Biochemist: An aspartate sits amid the hydrophobic side chains of a helix in our target, the Pcc1-like subunit of the KEOPS complex from an unclassified Methanoregula. How does the minibinder meet that surface?

The target sequence is: MQIEGTISTTHERAGCVADALRPDNLSSMETRAEGDRVITTISGRQVRSVIATVDDYLMNLAIAEDACSVSPHTAGAGRTRPAGKQEPR

The starting binder is: KKIIVVVVNLDKDDKLEVVFDADNEDDEEKVIEKVKKFLKDVPDEKKEVVVQILKAVFKRGKKLPSNIEVNFKIDDKISLTIIAEADN

Computed backbone of the complex, before any changes:
């Protein structure tokens, strides 16, 4: 059984998100950014491996999106940092 | 609001399509049961892949960007498509 699929998502900063995801990708995964979309292919022959990869990827994707974007709850409209706040989120 | 479309193809002419509102968590459980019934004659290993990918997307998708599209081919006959689109 060969399981193959894609997960495609829309992001304000798709390039940032894709770059954040690639270091953690397994050899069975490929991630690219196209315009506002991040597209990841996942393949595998073992059910449990594919399931775990999808779950981990989606979790990492949410983390990357949060790190790469401005949230109405956590950051203002700008990326300018006051002198006292140089940390990510 | 986010609308979720789930399509499961079983062979070339057999398809289950369900559309529901992502804000209704009870609908997620109903969709899982419909998929299990639709795949009742499918080997457990293949059914499990479809069901667990659905669960992962439902669980994680609430925190994701407004548009997500998931496409998986389990084998030559069985495929899963999930589309979540935000109206806002």
């Amino acid at each position: 059984m060969q399981i193959e699929g894609t997960i495609s998502t829309t992001h304000e900063r798709a390039g940032c998100v894709a770059d954040a995801l690639r270091p953690d990708n397994l050899s069975s995964m490929e991630t690219r950014a196209e315009g506002d979309r991040v597209i990841t292919t996942i393949s595998g022959r073992q059910v449990r491996s594919v399931i775990a990869t999808v779950d981990d990827y989606l979790m990492n994707l949410a983390i990357a999106e949060d790190a790469c974007s401005v949230s109405p709850h956590t950051a203002g409209a700008g990326r300018t940092r006051p002198a006292g706040k140089q940390e990510p989120r | 609001k986010k609308i979720i479309v789930v399509v499961v193809n079983l062979d070339k002419d057999d398809k289950l399509e369900v559309v529901f509102d992502a804000d209704n968590e009870d609908d997620e459980e109903k969709v899982i049961e419909k998929v299990k019934k639709f795949l009742k004659d499918v080997p457990d290993e293949k059914k499990e892949v479809v069901v667990q990918i659905l669960k992962a997307v439902f669980k994680r998708g609430k925190k994701l960007p407004s548009n997500i599209e998931v496409n998986f081919k389990i084998d030559d006959k069985i495929s899963l498509t999930i589309i979540a689109e935000a109206d806002n």

Structural biologist: The structures are computed, and each outcome comes from comparing predicted interfaces, with nothing measured. That aspartate, target D55, forms a salt bridge with binder R60. The binder's second helix lies against the target helix, while its third strand pairs with the target backbone at E4, T6 and S8.

Biochemist: What does A56→I/N67→T do to the starting binder?

Structural biologist: It is predicted to strengthen binding. Alanine touches only target D55, whereas isoleucine also reaches I51 and V54, plausibly burying more hydrophobic surface. Binder T67 keeps the backbone pairing with target T10 and adds a hydrogen bond to it, and binder I74 and D75 now engage the target's N-terminus. Neither change can be credited alone, and both carry forward.

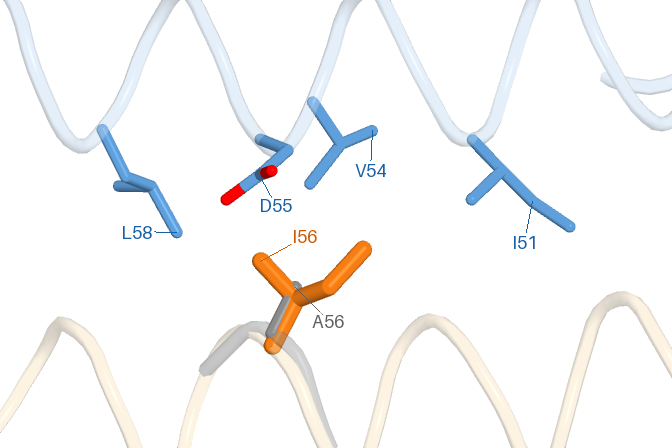
A56→I beside target I51, V54, D55 and L58, with the old side chain gray, the new one orange and target residues blue. Dashes in these pictures mark polar contacts in a single prediction; the description keeps to bonds found in a majority of the models.

Biochemist: What about adding E45→D/Q52→R?

Structural biologist: Predicted binding is about the same. On the binder's helix, position 45 still touches target M1 and position 52 still touches target I51, with no new charge pairing. The best design so far stands.

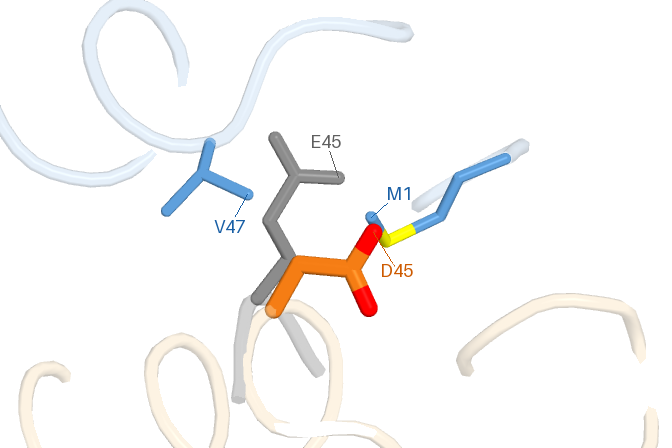
E45→D with target M1 and V47.

Biochemist: And K59→R/L64→I?

Structural biologist: That is a predicted gain. Binder K59 has no lasting contact, but arginine forms a salt bridge with target D55. In the following loop, I64 keeps leucine's contacts with target L61 and A62 and adds L58. Charge pairing, hydrophobic fit or both could be responsible. These changes join the earlier pair in the best design so far.

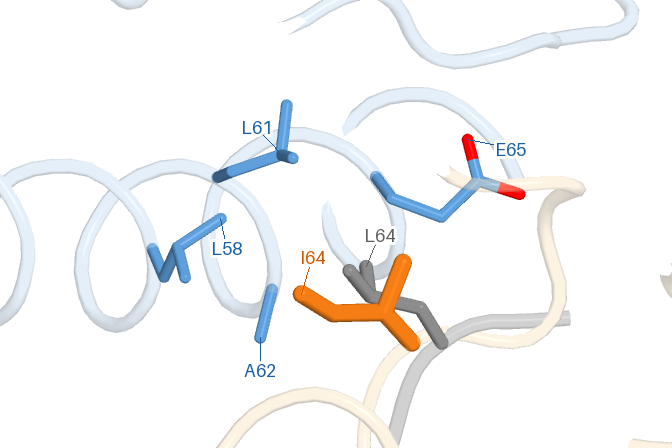
L64→I with target L58, L61, A62 and E65.

Biochemist: From there, how does I56→T/I68→M fare?

Structural biologist: It is predicted to weaken binding. The smaller, more polar threonine loses target I51, although methionine on the binder's strand reaches target I7 as well as T9. Binder I74 and D75 also lose N-terminal contacts with the target. Poorer hydrophobic coverage may contribute, and neither change is kept.

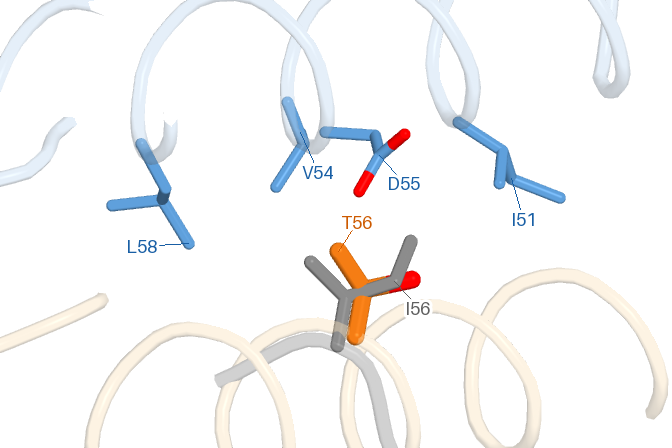
I56→T with target I51, V54, D55 and L58.

Biochemist: What happens with T67→L/K73→N?

Structural biologist: This design is less likely to bind, by the model. The backbone pairings survive, binder 67 with target T10 and binder 73 with target E4, but the additional hydrogen bond to T10 disappears. Whether that causes the loss is unclear, since the changes arrive together.

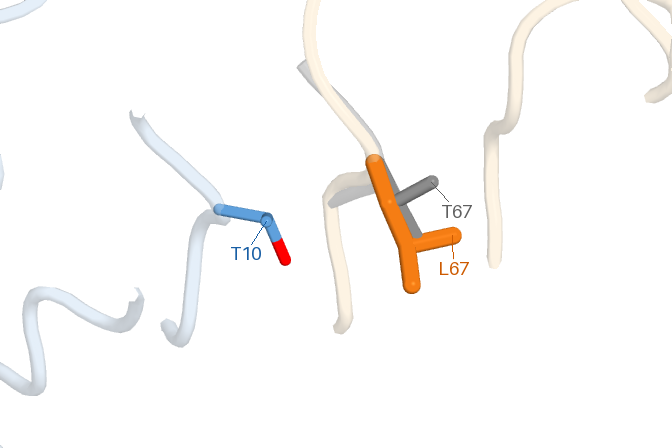
T67→L beside target T10.

Biochemist: And T67→S/K73→N?

Structural biologist: It is also a predicted loss. Serine preserves the hydrogen bonding to target T10, and asparagine still pairs with target E4, so the local contacts don't explain it. Farther away, binder E48 leaves target V47 and binder R59 loses its bridge to target D55. Both designs share K73→N, which makes it a suspect without isolating it.

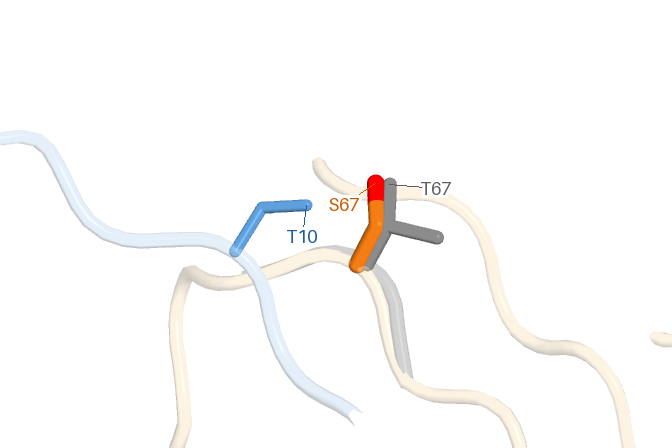
T67→S beside target T10.

Biochemist: What does E48→M/I64→F do?

Structural biologist: The pair is predicted to be harmful. Methionine adds target I51 to glutamate's contact with V47, but phenylalanine loses target A62 while keeping L58 and L61. An aromatic ring may fit this patch less well than a branched aliphatic side chain.

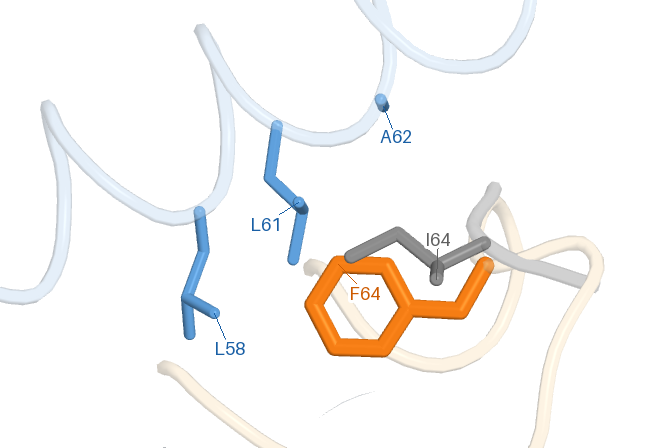
I64→F with target L58, L61 and A62.

Biochemist: How about Q52→I/I68→A?

Structural biologist: Binding is predicted to weaken. Binder position 52 still meets target I51, but where I68 rests against target T9, alanine only grazes S8 and T9. Binder E48 also loses target V47. Removing most of the side chain at 68 may leave the paired strands poorly packed.

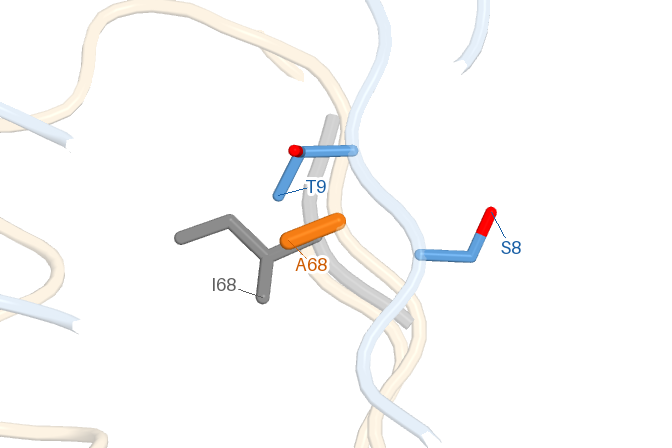
I68→A with target S8 and T9.

Biochemist: What comes of N71→H/K73→A?

Structural biologist: It is predicted to be harmless, without a gain, so it is not kept. These binder positions pair with target T6 and E4 through the backbone, which the new residues do too. Binder F72 picks up target I7 to no evident benefit.

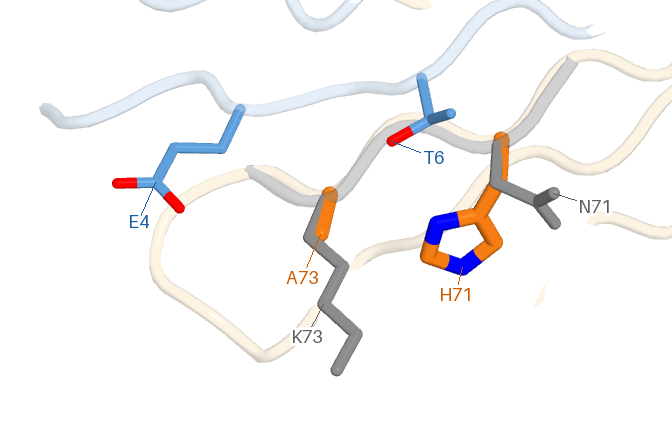
N71→H/K73→A with target E4 and T6.

Biochemist: And N24→D/K73→L?

Structural biologist: The model finds little difference. Binder position 24 lies in a loop with no persistent target contact either way. Leucine keeps the backbone bond to target E4, suggesting that lysine's charge is dispensable here.

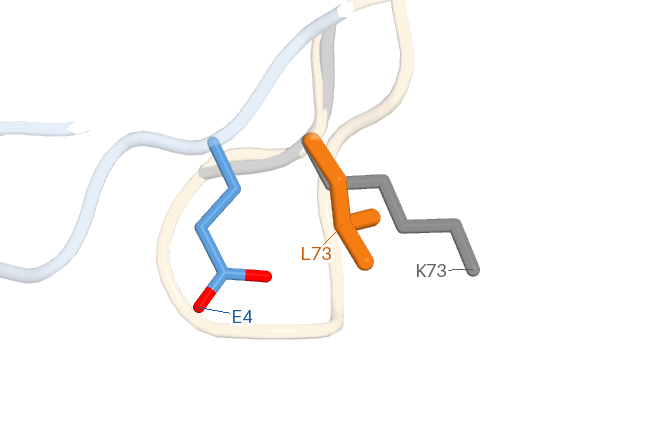
K73→L beside target E4.

Biochemist: What about V70→A/K73→D?

Structural biologist: That is predicted to be neutral. Valine lies against target I7, while alanine merely brushes T6 and I7, and aspartate retains the backbone bond to target E4. Binder F72 trades target I3 and E4 for I7, perhaps compensating for the smaller side chain, and binder E48 loses target V47.

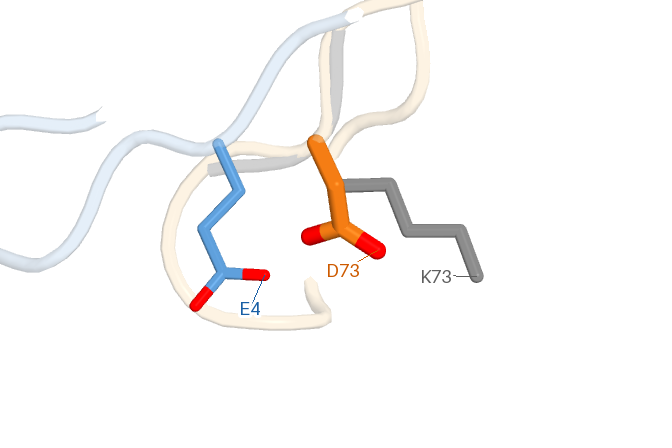
K73→D beside target E4.

Biochemist: How does I68→F/F72→Y compare with the best design so far?

Structural biologist: It comes out as a predicted loss. Binder position 68 still touches target T9. Tyrosine keeps target I3, E4 and G5 and hydrogen-bonds to the backbone of I42, but loses V54. Binder I74 and D75 also lose contacts with target M1 and Q2. The new bond may not repay the cost of placing a hydroxyl in hydrophobic surroundings, though the ring at 68 could equally be at fault.

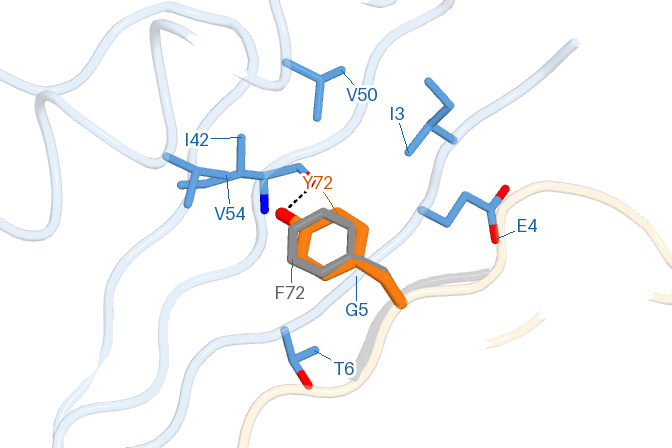
F72→Y with target I3, E4, G5, I42 and V54.

Biochemist: What is the effect of Q52→M/I56→K?

Structural biologist: The design is about as likely to bind, by the model. Methionine keeps glutamine's contact with target I51. Lysine gives up target V54, still lies against I51 and forms a salt bridge with D55. Its hydrocarbon stem and charged tip may together make up for isoleucine.

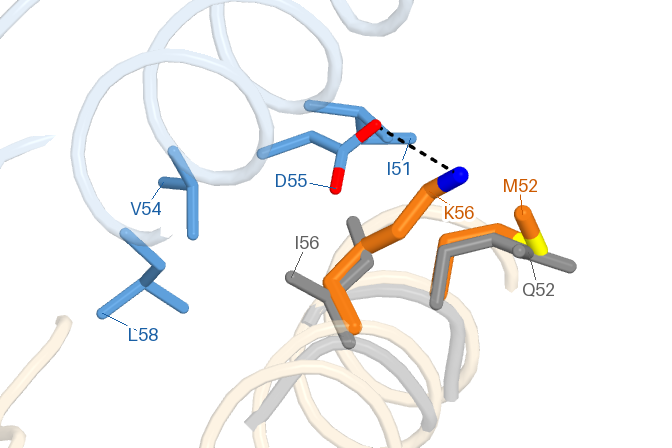
Q52→M/I56→K with target I51, V54, D55 and L58.

Biochemist: And Q52→E/R60→Y?

Structural biologist: Those changes are predicted to weaken binding. Tyrosine still covers target L58 and M59, but the salt bridge to D55 becomes a hydrogen bond, and binder I64 loses target L58. Glutamate keeps target I51 while possibly bringing an unwelcome negative charge near D55. Either change could matter.

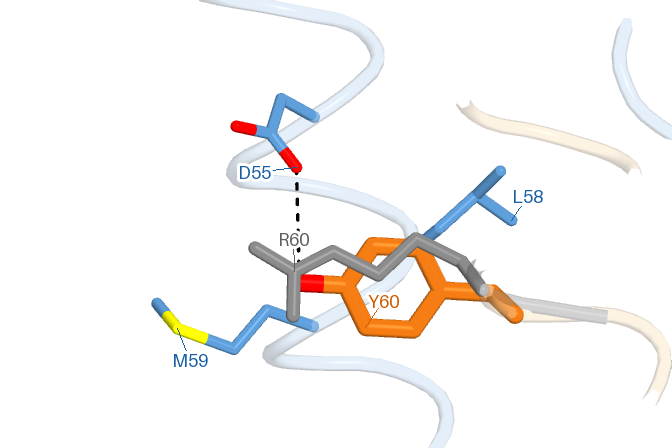
R60→Y with target D55, L58 and M59.

Biochemist: What does R60→L/E69→D give?

Structural biologist: It is predicted to be harmless. Leucine loses the salt bridge but touches target D55, L58 and M59. Aspartate keeps the backbone pairing with target S8, and binder F72 gains target I7. The bridge from binder position 60 therefore seems optional, perhaps because R59 also serves target D55.

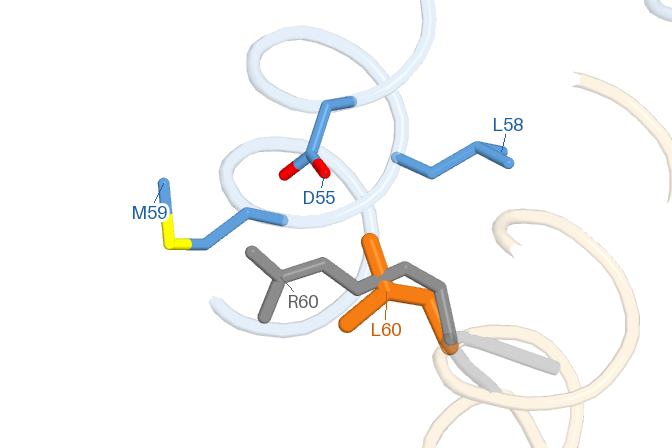
R60→L with target D55, L58 and M59.

Biochemist: How about E45→W/T67→L?

Structural biologist: The model rates that as harmful. Tryptophan extends from target M1 to I3 and V47, yet binder I74 loses M1 and binder D75 loses its hydrogen bonds to target Q2. Leucine again retains only the backbone pairing with target T10. The bulky ring may crowd the strand's end, though leucine could also contribute.

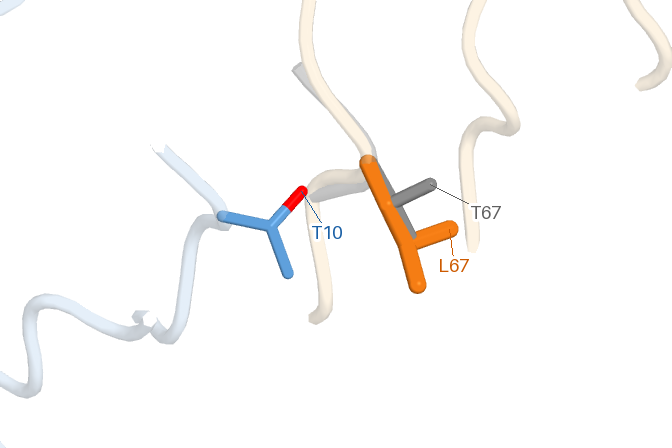
T67→L with target T10.

Biochemist: And D26→E/T67→D?

Structural biologist: Predicted binding holds steady. Position 26, in the binder's first helix, has no stable target contact before or after. Aspartate preserves the hydrogen bonding to target T10 and also rests against it, so another small polar residue seems acceptable.

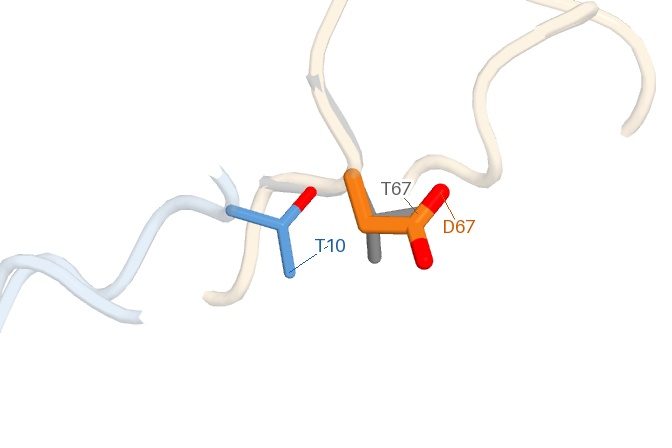
T67→D beside target T10.

Biochemist: What happens with P65→N/E69→K?

Structural biologist: Neither gain nor loss is predicted. Binder position 65 exchanges packing against target E65 for a hydrogen bond from its backbone, and binder S66 bonds to that glutamate too. Lysine keeps the backbone pairing with target S8. Binder T67 loses its additional bond to target T10, which may be offset or simply inessential.

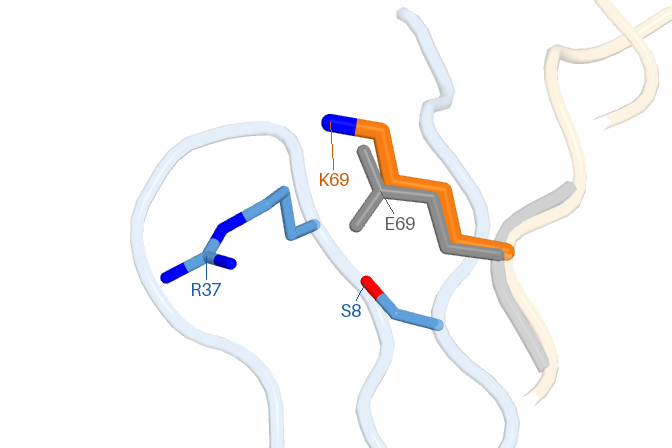
E69→K with target S8 and R37.

Biochemist: Which design is best overall?

Structural biologist: The one carrying A56→I/K59→R/L64→I/N67→T, which by the model is far more likely to bind than the start and has a confidently predicted interface.

Its sequence is: KKIIVVVVNLDKDDKLEVVFDADNEDDEEKVIEKVKKFLKDVPDEKKEVVVQILKIVFRRGKKIPSTIEVNFKIDDKISLTIIAEADN

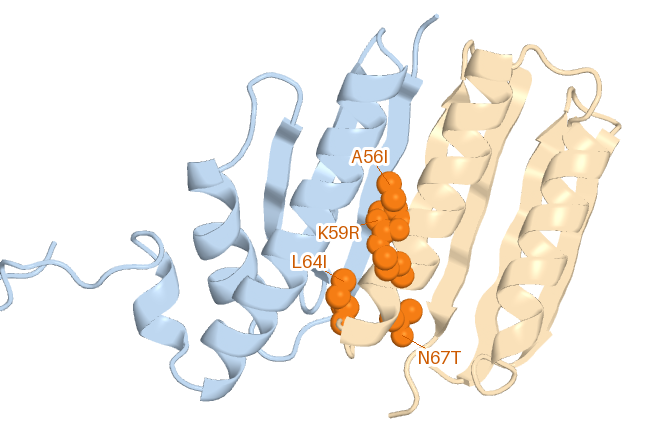
The whole final complex, with the target pale blue, the binder pale orange and side chains that differ from the start as orange spheres.

Biochemist: So what does this target want from a binder?

Structural biologist: The predictions favor a strand paired along target Q2 to T10, with a helix and loop covering the hydrophobic surface around target D55. Every design pairs its changes, so individual preferences are inferences.

On the binder, they favor isoleucine at 56 to reach target I51, with lysine a possible substitute, arginine at 59 for target D55, arginine or leucine at 60, and isoleucine at 64. Threonine or aspartate suits 67, isoleucine suits 68 and phenylalanine suits 72. Binder positions 69, 71 and 73 bond through the backbone and accept varied side chains.

The predictions caution against aromatic rings at binder positions 45, 60, 64 and 68, threonine at 56, leucine at 67, alanine or methionine at 68, tyrosine at 72 and possibly asparagine at 73.